# Mutating a minibinder against a DUF4352 domain-containing protein

The target is a DUF4352 domain-containing protein from Raineyella antarctica.

Target sequence: MAAVLVGAAALGAALFTTQQPPDRSPLPSPTPTVTASPEVLVPFRALVDYVSSEGSGRFAATGHGRIGGTTVVDLELTARTGRQTYTLVAYDQRGGRHTAEPMDASTPSPASGTIVAGQTVRGRVGFNAPPGPLVVALVNDRGEDVAALHIP

Starting binder: DLDKYRKKAKQLSDIKLKAKGYEDVEKIPVDLFIIDGEVKGIAYEPNSAVILIFSITEKDLKENQ

A model of the two together, with the target as the first chain:
Amino acid sequence: MAAVLVGAAALGAALFTTQQPPDRSPLPSPTPTVTASPEVLVPFRALVDYVSSEGSGRFAATGHGRIGGTTVVDLELTARTGRQTYTLVAYDQRGGRHTAEPMDASTPSPASGTIVAGQTVRGRVGFNAPPGPLVVALVNDRGEDVAALHIP
Amino acid sequence: DLDKYRKKAKQLSDIKLKAKGYEDVEKIPVDLFIIDGEVKGIAYEPNSAVILIFSITEKDLKENQ
Repeated sequence: MAAVLVGAAALGAALFTTQQPPDRSPLPSPTPTVTASPEVLVPFRALVDYVSSEGSGRFAATGHGRIGGTTVVDLELTARTGRQTYTLVAYDQRGGRHTAEPMDASTPSPASGTIVAGQTVRGRVGFNAPPGPLVVALVNDRGEDVAALHIP
Repeated sequence: DLDKYRKKAKQLSDIKLKAKGYEDVEKIPVDLFIIDGEVKGIAYEPNSAVILIFSITEKDLKENQ
């Protein structure tokens, strides 16, 4: 029993409000938990809304950088209508074509798969490409380029 | 030789984008890539969305020579 004299506590309401005036805003330190990869990507925002033979949606990148000999891209793919099969590929300026390698355990995979309306896949992919700009393309299971992003 | 390709790429990009209904096409940058052994022009918007991919051949270059 909180024989805390509930009635007395009500009388001391002013006392509760003075026990710790905001000596400092109880600034919630941002939650410091960051489970990002140890490598820092450059913040980046690129997006394209697409319409394909299968449906419509959005293909976006939210970060990119180089880690070792790999260009790494954080991607987001959303299907708004229909469905969207996808394999991510990158074209470099030297004539190379590079299939994405998934770099995290996202489900579904960010590198290839199928999503349906209402689903979003987010994840990190890598391209073993030389330094320089890339065109990262969303290719469907018929080999059509559905959408692409220019990554500097 | 890239300058010749870049100028032709921009000219073709403007024509093709106008045909697709774009306005203000002169503000849309174009970059050059080699894809499947072909020189390609890549037109993209400032948010890096690729909006057009097209081939540029040596024949295209010669049309303006």

Nothing here was tested at the bench: all structures and effects on binding are computed predictions.

## Mutant 1: F33→W

Q: The starting binder is the working design. Does F33→W, in its first strand, raise predicted binding?

A: It doesn't; it lowers it. F33 rests against target Y91, D92, Q93, P133, L134, V135 and H150, whereas the mutant has no reliable placement. Tryptophan may be too bulky for this site.

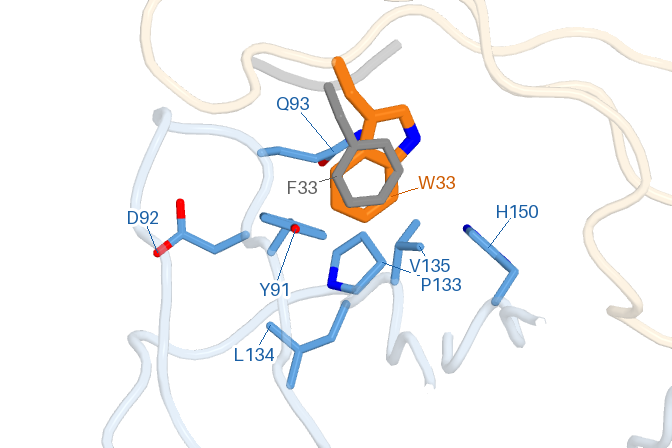
F33→W beside target Y91, V135 and H150, with the old side chain gray, the new one orange and target residues blue. Dashes in these pictures mark polar contacts in a single prediction; some don't hold up in repeat predictions, and the text doesn't count them.

## Mutant 2: F33→S

Q: Suppose the binder carries F33→S. Gain, loss or no real change in predicted binding?

A: Loss. Again the model cannot settle on a complex. Small, polar serine probably leaves bare the surface that the ring covers.

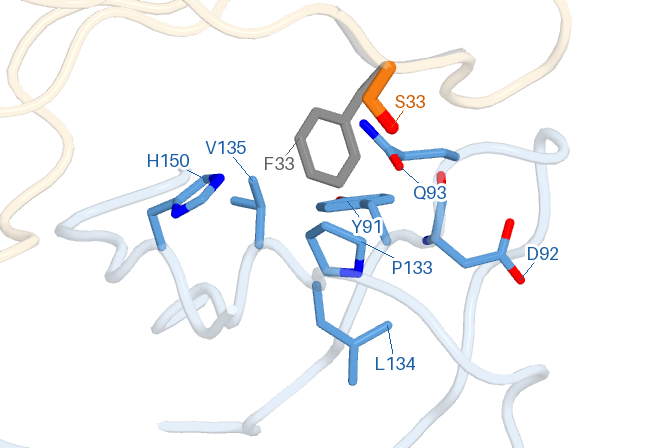
F33→S, overlaid on the earlier pose, near target Y91, P133 and V135.

## Mutant 3: D31→S

Q: Relative to the working design, would D31→S in the first strand be expected to raise or lower binding?

A: Neither, most likely. D31 hydrogen-bonds to target Q93 and H150; serine keeps only the H150 bond. The binder shifts and its I34 gains a backbone hydrogen bond with target G95, which may compensate. D31 stays.

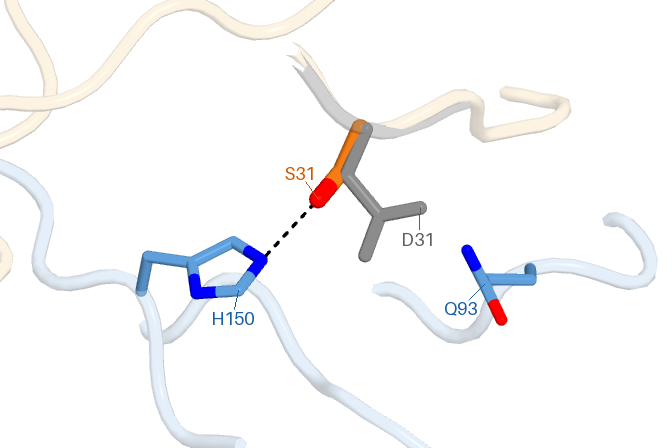
D31→S with target Q93 and H150, the old binder overlaid on the new pose.

## Mutant 4: L52→G

Q: Say whether L52→G, in the third strand, raises predicted binding.

A: It does, and this becomes the working design. Neither residue holds a target contact. Elsewhere, binder I34 and N47 gain backbone hydrogen bonds with target G95 and L47 respectively, and binder S48 meets target A46. Removing the side chain may let the binder seat itself better.

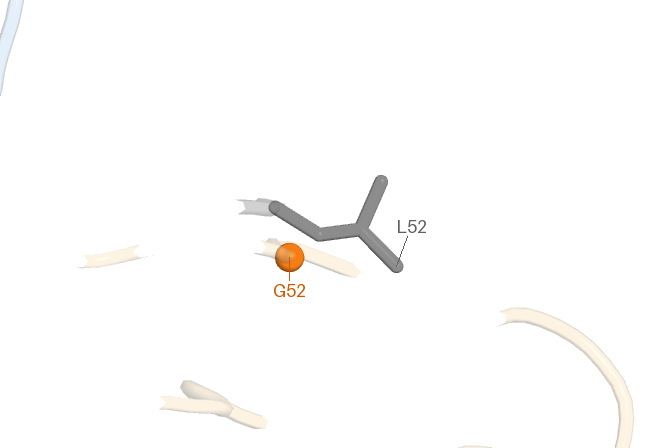
L52→G, with no target residue near enough to show.

## Mutant 5: A43→I

Q: Put A43→I into the second strand. Is the prediction a gain, a loss or no real change?

A: No real change, so A43 stays. Neither side chain engages the target. The binder shifts and its N47 loses the backbone-to-backbone bond with target L47, apparently at little cost.

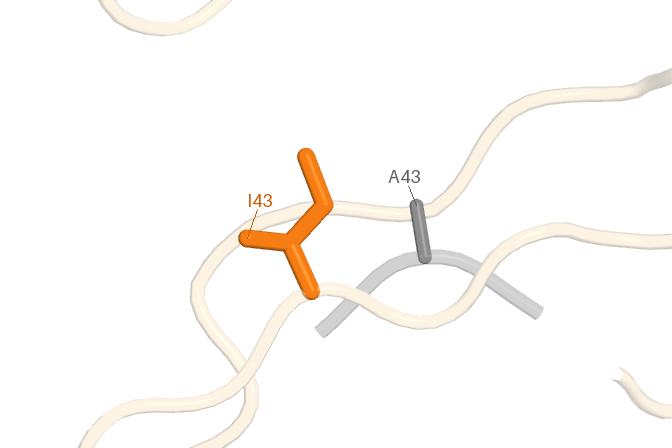
A43→I, with no target residue in drawing range.

## Mutant 6: N47→M

Q: Would N47→M, in a binder loop, be expected to raise or lower binding?

A: Lower it, most likely. Both residues pair backbone to backbone with target L47, but asparagine also bonds to that backbone through its side chain. Methionine substitutes nonpolar contact, which seems a poor trade.

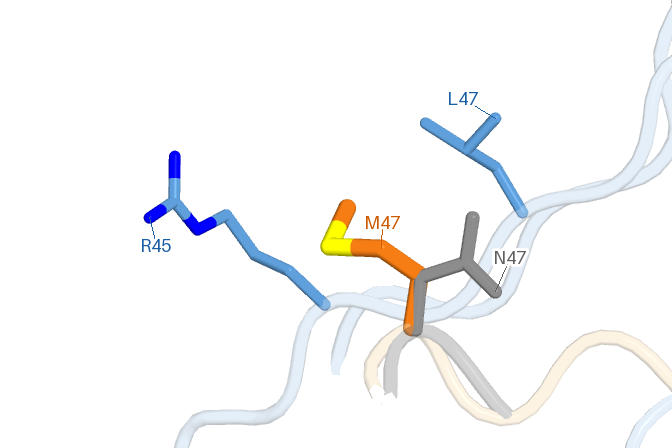
N47→M beside target R45 and L47.

## Mutant 7: R6→Y + L32→V + S55→T

Q: Does R6→Y + L32→V + S55→T raise predicted binding?

A: It does, and all three join the working design. In the binder's helix, Y6 hydrogen-bonds to target Q93, where R6 had no lasting contact. V32 retains leucine's backbone bond to Q93, and position 55 in the third strand still makes no regular contact. The new bond may help, as may the strand preference of valine and threonine, but no mutation can be credited separately.

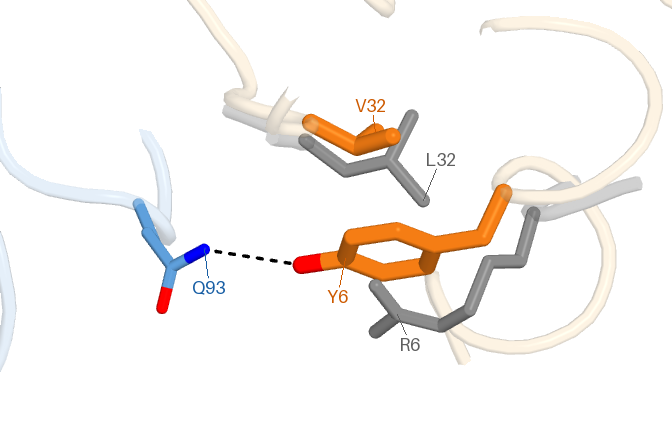
R6→Y and L32→V with target Q93.

## Mutant 8: E45→L

Q: Say we introduce E45→L into a binder loop. Gain, loss or no real change in modelled binding?

A: Gain, and L45 is carried forward. The binder repositions, yet neither glutamate nor leucine keeps in touch with the target, so the contacts leave this result unexplained.

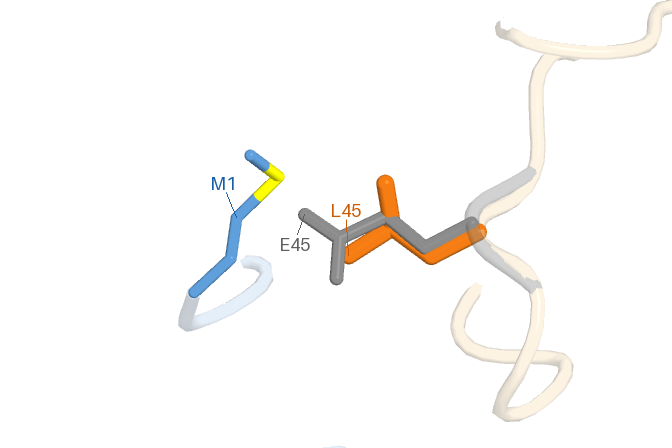
E45→L near target M1, the old binder overlaid on the new pose.

## Mutant 9: V50→L

Q: Relative to the working design, would the loop mutation V50→L be expected to raise or lower binding?

A: Lower it sharply, most likely. V50 sits against target A148, L149 and H150 and pairs with the A148 backbone. Leucine also reaches target V135 but loses that backbone bond. As the binder shifts, its Y6 gives up the bond to target Q93 for contact with target R94, and its D3 forms a salt bridge with R94. The larger side chain probably pushes the binder out of place.

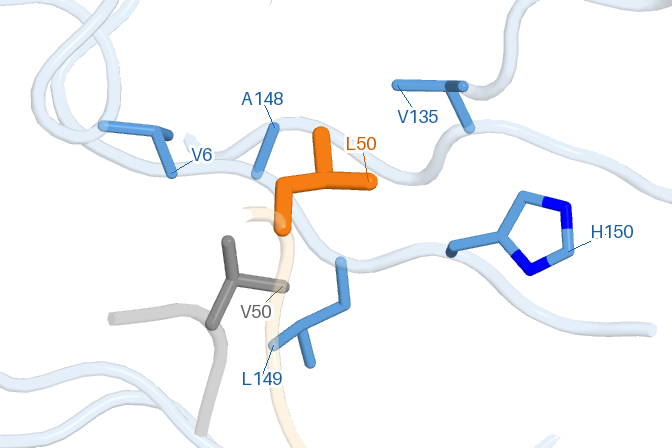
V50→L among target V135, A148, L149 and H150.

## Mutant 10: L17→V + F33→L + I35→P

Q: Say whether L17→V + F33→L + I35→P raises predicted binding.

A: It doesn't; it lowers it greatly, and the binder docks differently. L33 retains only target Q93 and V135 from phenylalanine's broad footprint. P35, like isoleucine, touches target Y91, but lacks the backbone NH used in strand pairing. Helix position 17 has no persistent contact either way. Both strand mutations are plausible culprits.

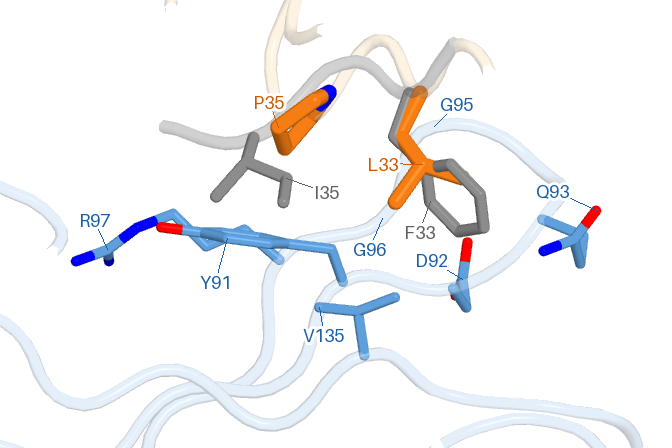
F33→L and I35→P near target Y91, Q93 and V135, the old binder overlaid on the new pose.

## Mutant 11: F33→P

Q: Suppose the binder carries F33→P alone. Predicted gain, loss or no real change?

A: A large loss. The model finds no convincing way to dock it. Proline removes the aromatic ring and probably distorts the first strand as well.

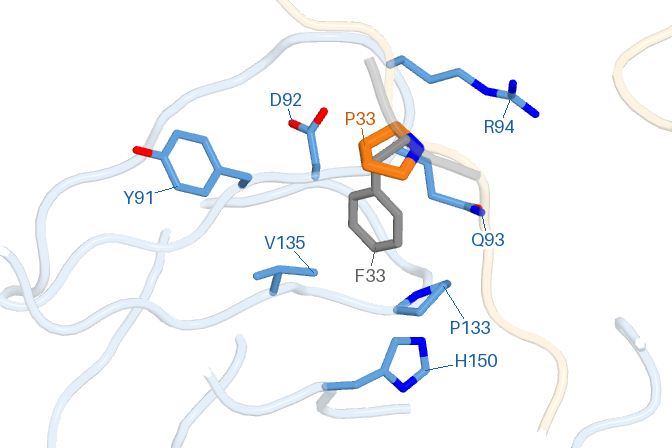
F33→P, overlaid on the earlier pose, near target Y91, Q93 and V135.

## Mutant 12: F33→Q

Q: Would F33→Q be expected to raise or lower binding?

A: Lower it steeply, most likely. Phenylalanine's contacts give way to an uncertain placement. Glutamine has reach, but its flexible, polar side chain is probably a poor match for target Y91, P133 and V135.

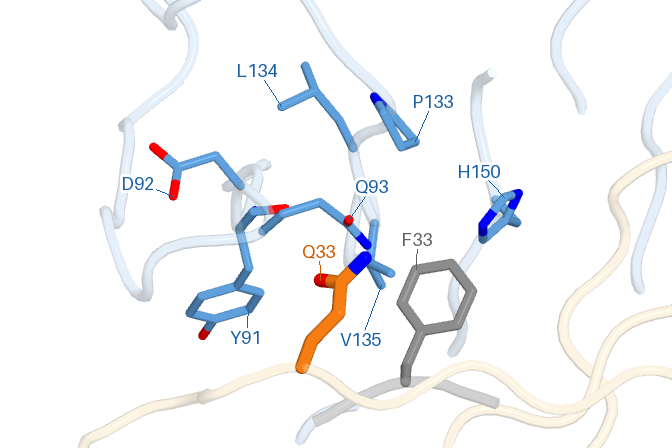
F33→Q beside target Y91, P133, V135 and H150.

## Mutant 13: S13→A

Q: Does S13→A, in the binder's helix, raise predicted binding?

A: It doesn't; binding is flat, and S13 stays. Alanine generally suits helices, but neither residue holds on to the target. A shift brings binder L2 against target Q93 without evident benefit.

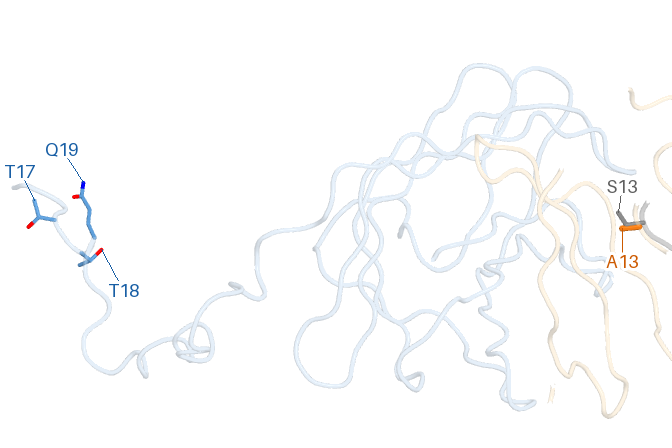
S13→A near target T17, T18 and Q19.

## Mutant 14: L2→T + F33→P + I35→V

Q: Say we make L2→T + F33→P + I35→V. Gain, loss or no real change in predicted binding?

A: A heavy loss. In the working design, helix residue L2 touches target R94, I35 touches target Y91 and F33 covers its broad patch; the mutant has no trustworthy pose. F33→P alone does similar damage, so little can be learned about the other two mutations.

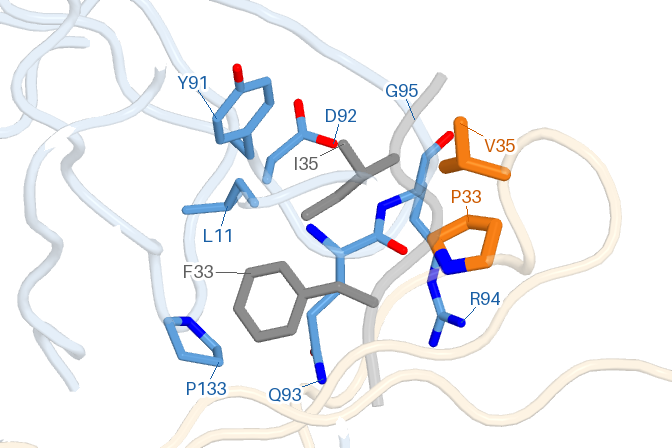
F33→P and I35→V, overlaid on the earlier pose, near target Y91, Q93 and G95.

## Mutant 15: F54→Y

Q: Relative to the working design, would F54→Y in the third strand be expected to raise or lower binding?

A: Neither; it would likely leave binding unchanged. The pose moves, but neither ring has a stable target contact, and the added hydroxyl finds no partner there. F54 stays.

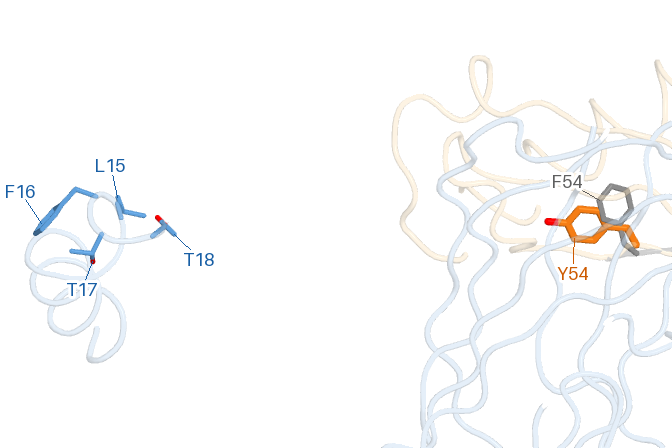
F54→Y near target L15, F16, T17 and T18.

## Mutant 16: I42→L + L45→Y + I53→L

Q: Say whether I42→L + L45→Y + I53→L raises predicted binding.

A: It doesn't; it lowers it substantially. In the second strand, L42 adds target H150 to isoleucine's contact with target V135. Y45 and L53, at previously contact-free positions, merely graze target Q19 and L5 respectively.

The binder shifts: its L2 meets target Q93, and its S48 replaces N47 in bonding a side chain to the target L47 backbone. S48 also loses contact with target A46 and backbone pairing with target H150. This loop disruption may explain the drop, though no single mutation can be blamed.

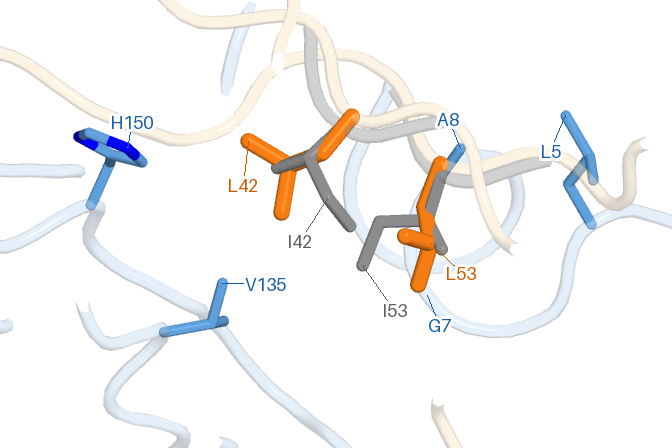
I42→L and I53→L near target L5, V135 and H150, the old binder overlaid on the new pose.

## Mutant 17: A43→L

Q: Put A43→L into the second strand. Is the prediction a gain, a loss or no real change?

A: Loss. The pose shifts, but position 43 still has no sustained target contact to account for it. Isoleucine was tolerated in an earlier working design, so size alone is an unlikely cause.

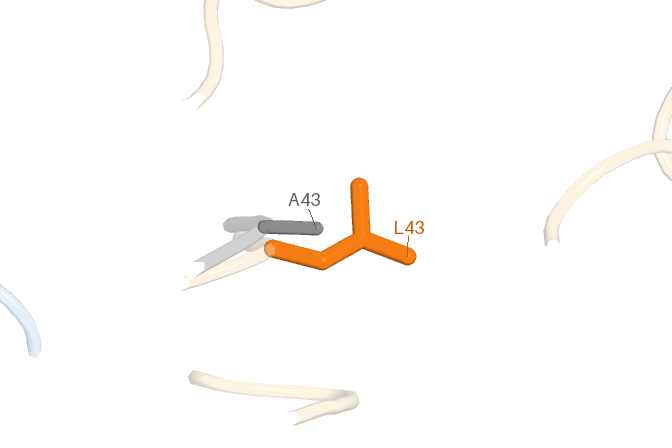
A43→L, the old binder overlaid on the new pose, with no target residue close enough to show.

## Mutant 18: V50→I

Q: Would V50→I be expected to raise or lower binding?

A: Lower it, most likely, though less than leucine does. Isoleucine keeps valine's contacts, including the backbone bond with target A148, which may soften the loss. Like leucine, it reaches target V135 and displaces the binder, suggesting that one extra carbon is too much.

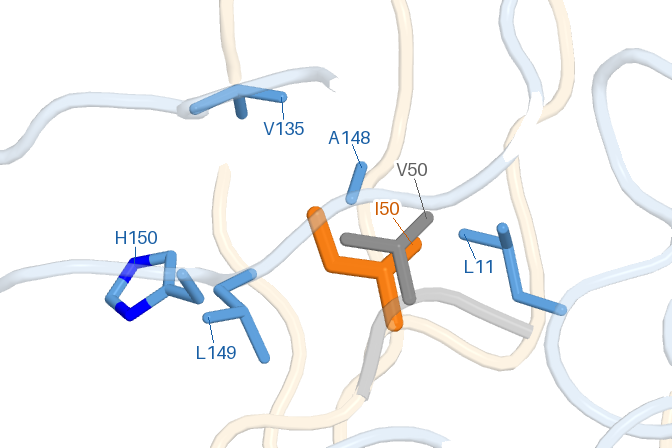
V50→I among target V135, A148, L149 and H150.

## What the target wants from a binder

The best design is mutant 8, carrying R6→Y + L32→V + E45→L + L52→G + S55→T. It is predicted to bind far better than the starting binder, with a confidently modelled interface.

Final binder: DLDKYYKKAKQLSDIKLKAKGYEDVEKIPVDVFIIDGEVKGIAYLPNSAVIGIFTITEKDLKENQ

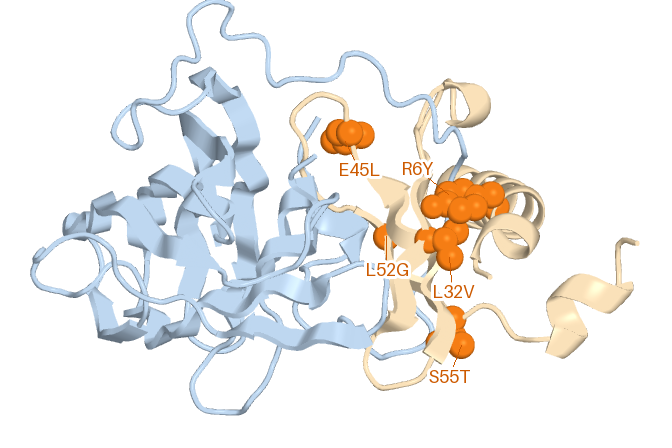
The final complex, with the target pale blue, the binder pale orange and side chains that differ from the start as orange spheres.

The predictions favor two main attachments. In the binder's first strand, F33 covers the target patch around Y91, P133 and V135, while the V32 and I34 backbones bond to target Q93 and, for I34, G95. In the binder's loop, N47, S48 and V50 pair with the backbones of target L47, H150 and A148. Position 33 favors phenylalanine over every replacement tried, position 47 a hydrogen-bonding asparagine over methionine, and position 50 a compact valine.

Around these, binder Y6 and D31 hydrogen-bond to target Q93, although serine is tolerated at 31. Binder L2, I35, I42 and Y44 lie against target R94, Y91, V135 and H150 respectively. G52 and L45 are favored despite lacking direct contacts.

The predictions argue against replacing F33, enlarging V50, placing leucine at 43 or assuming that extra contacts mean tighter binding.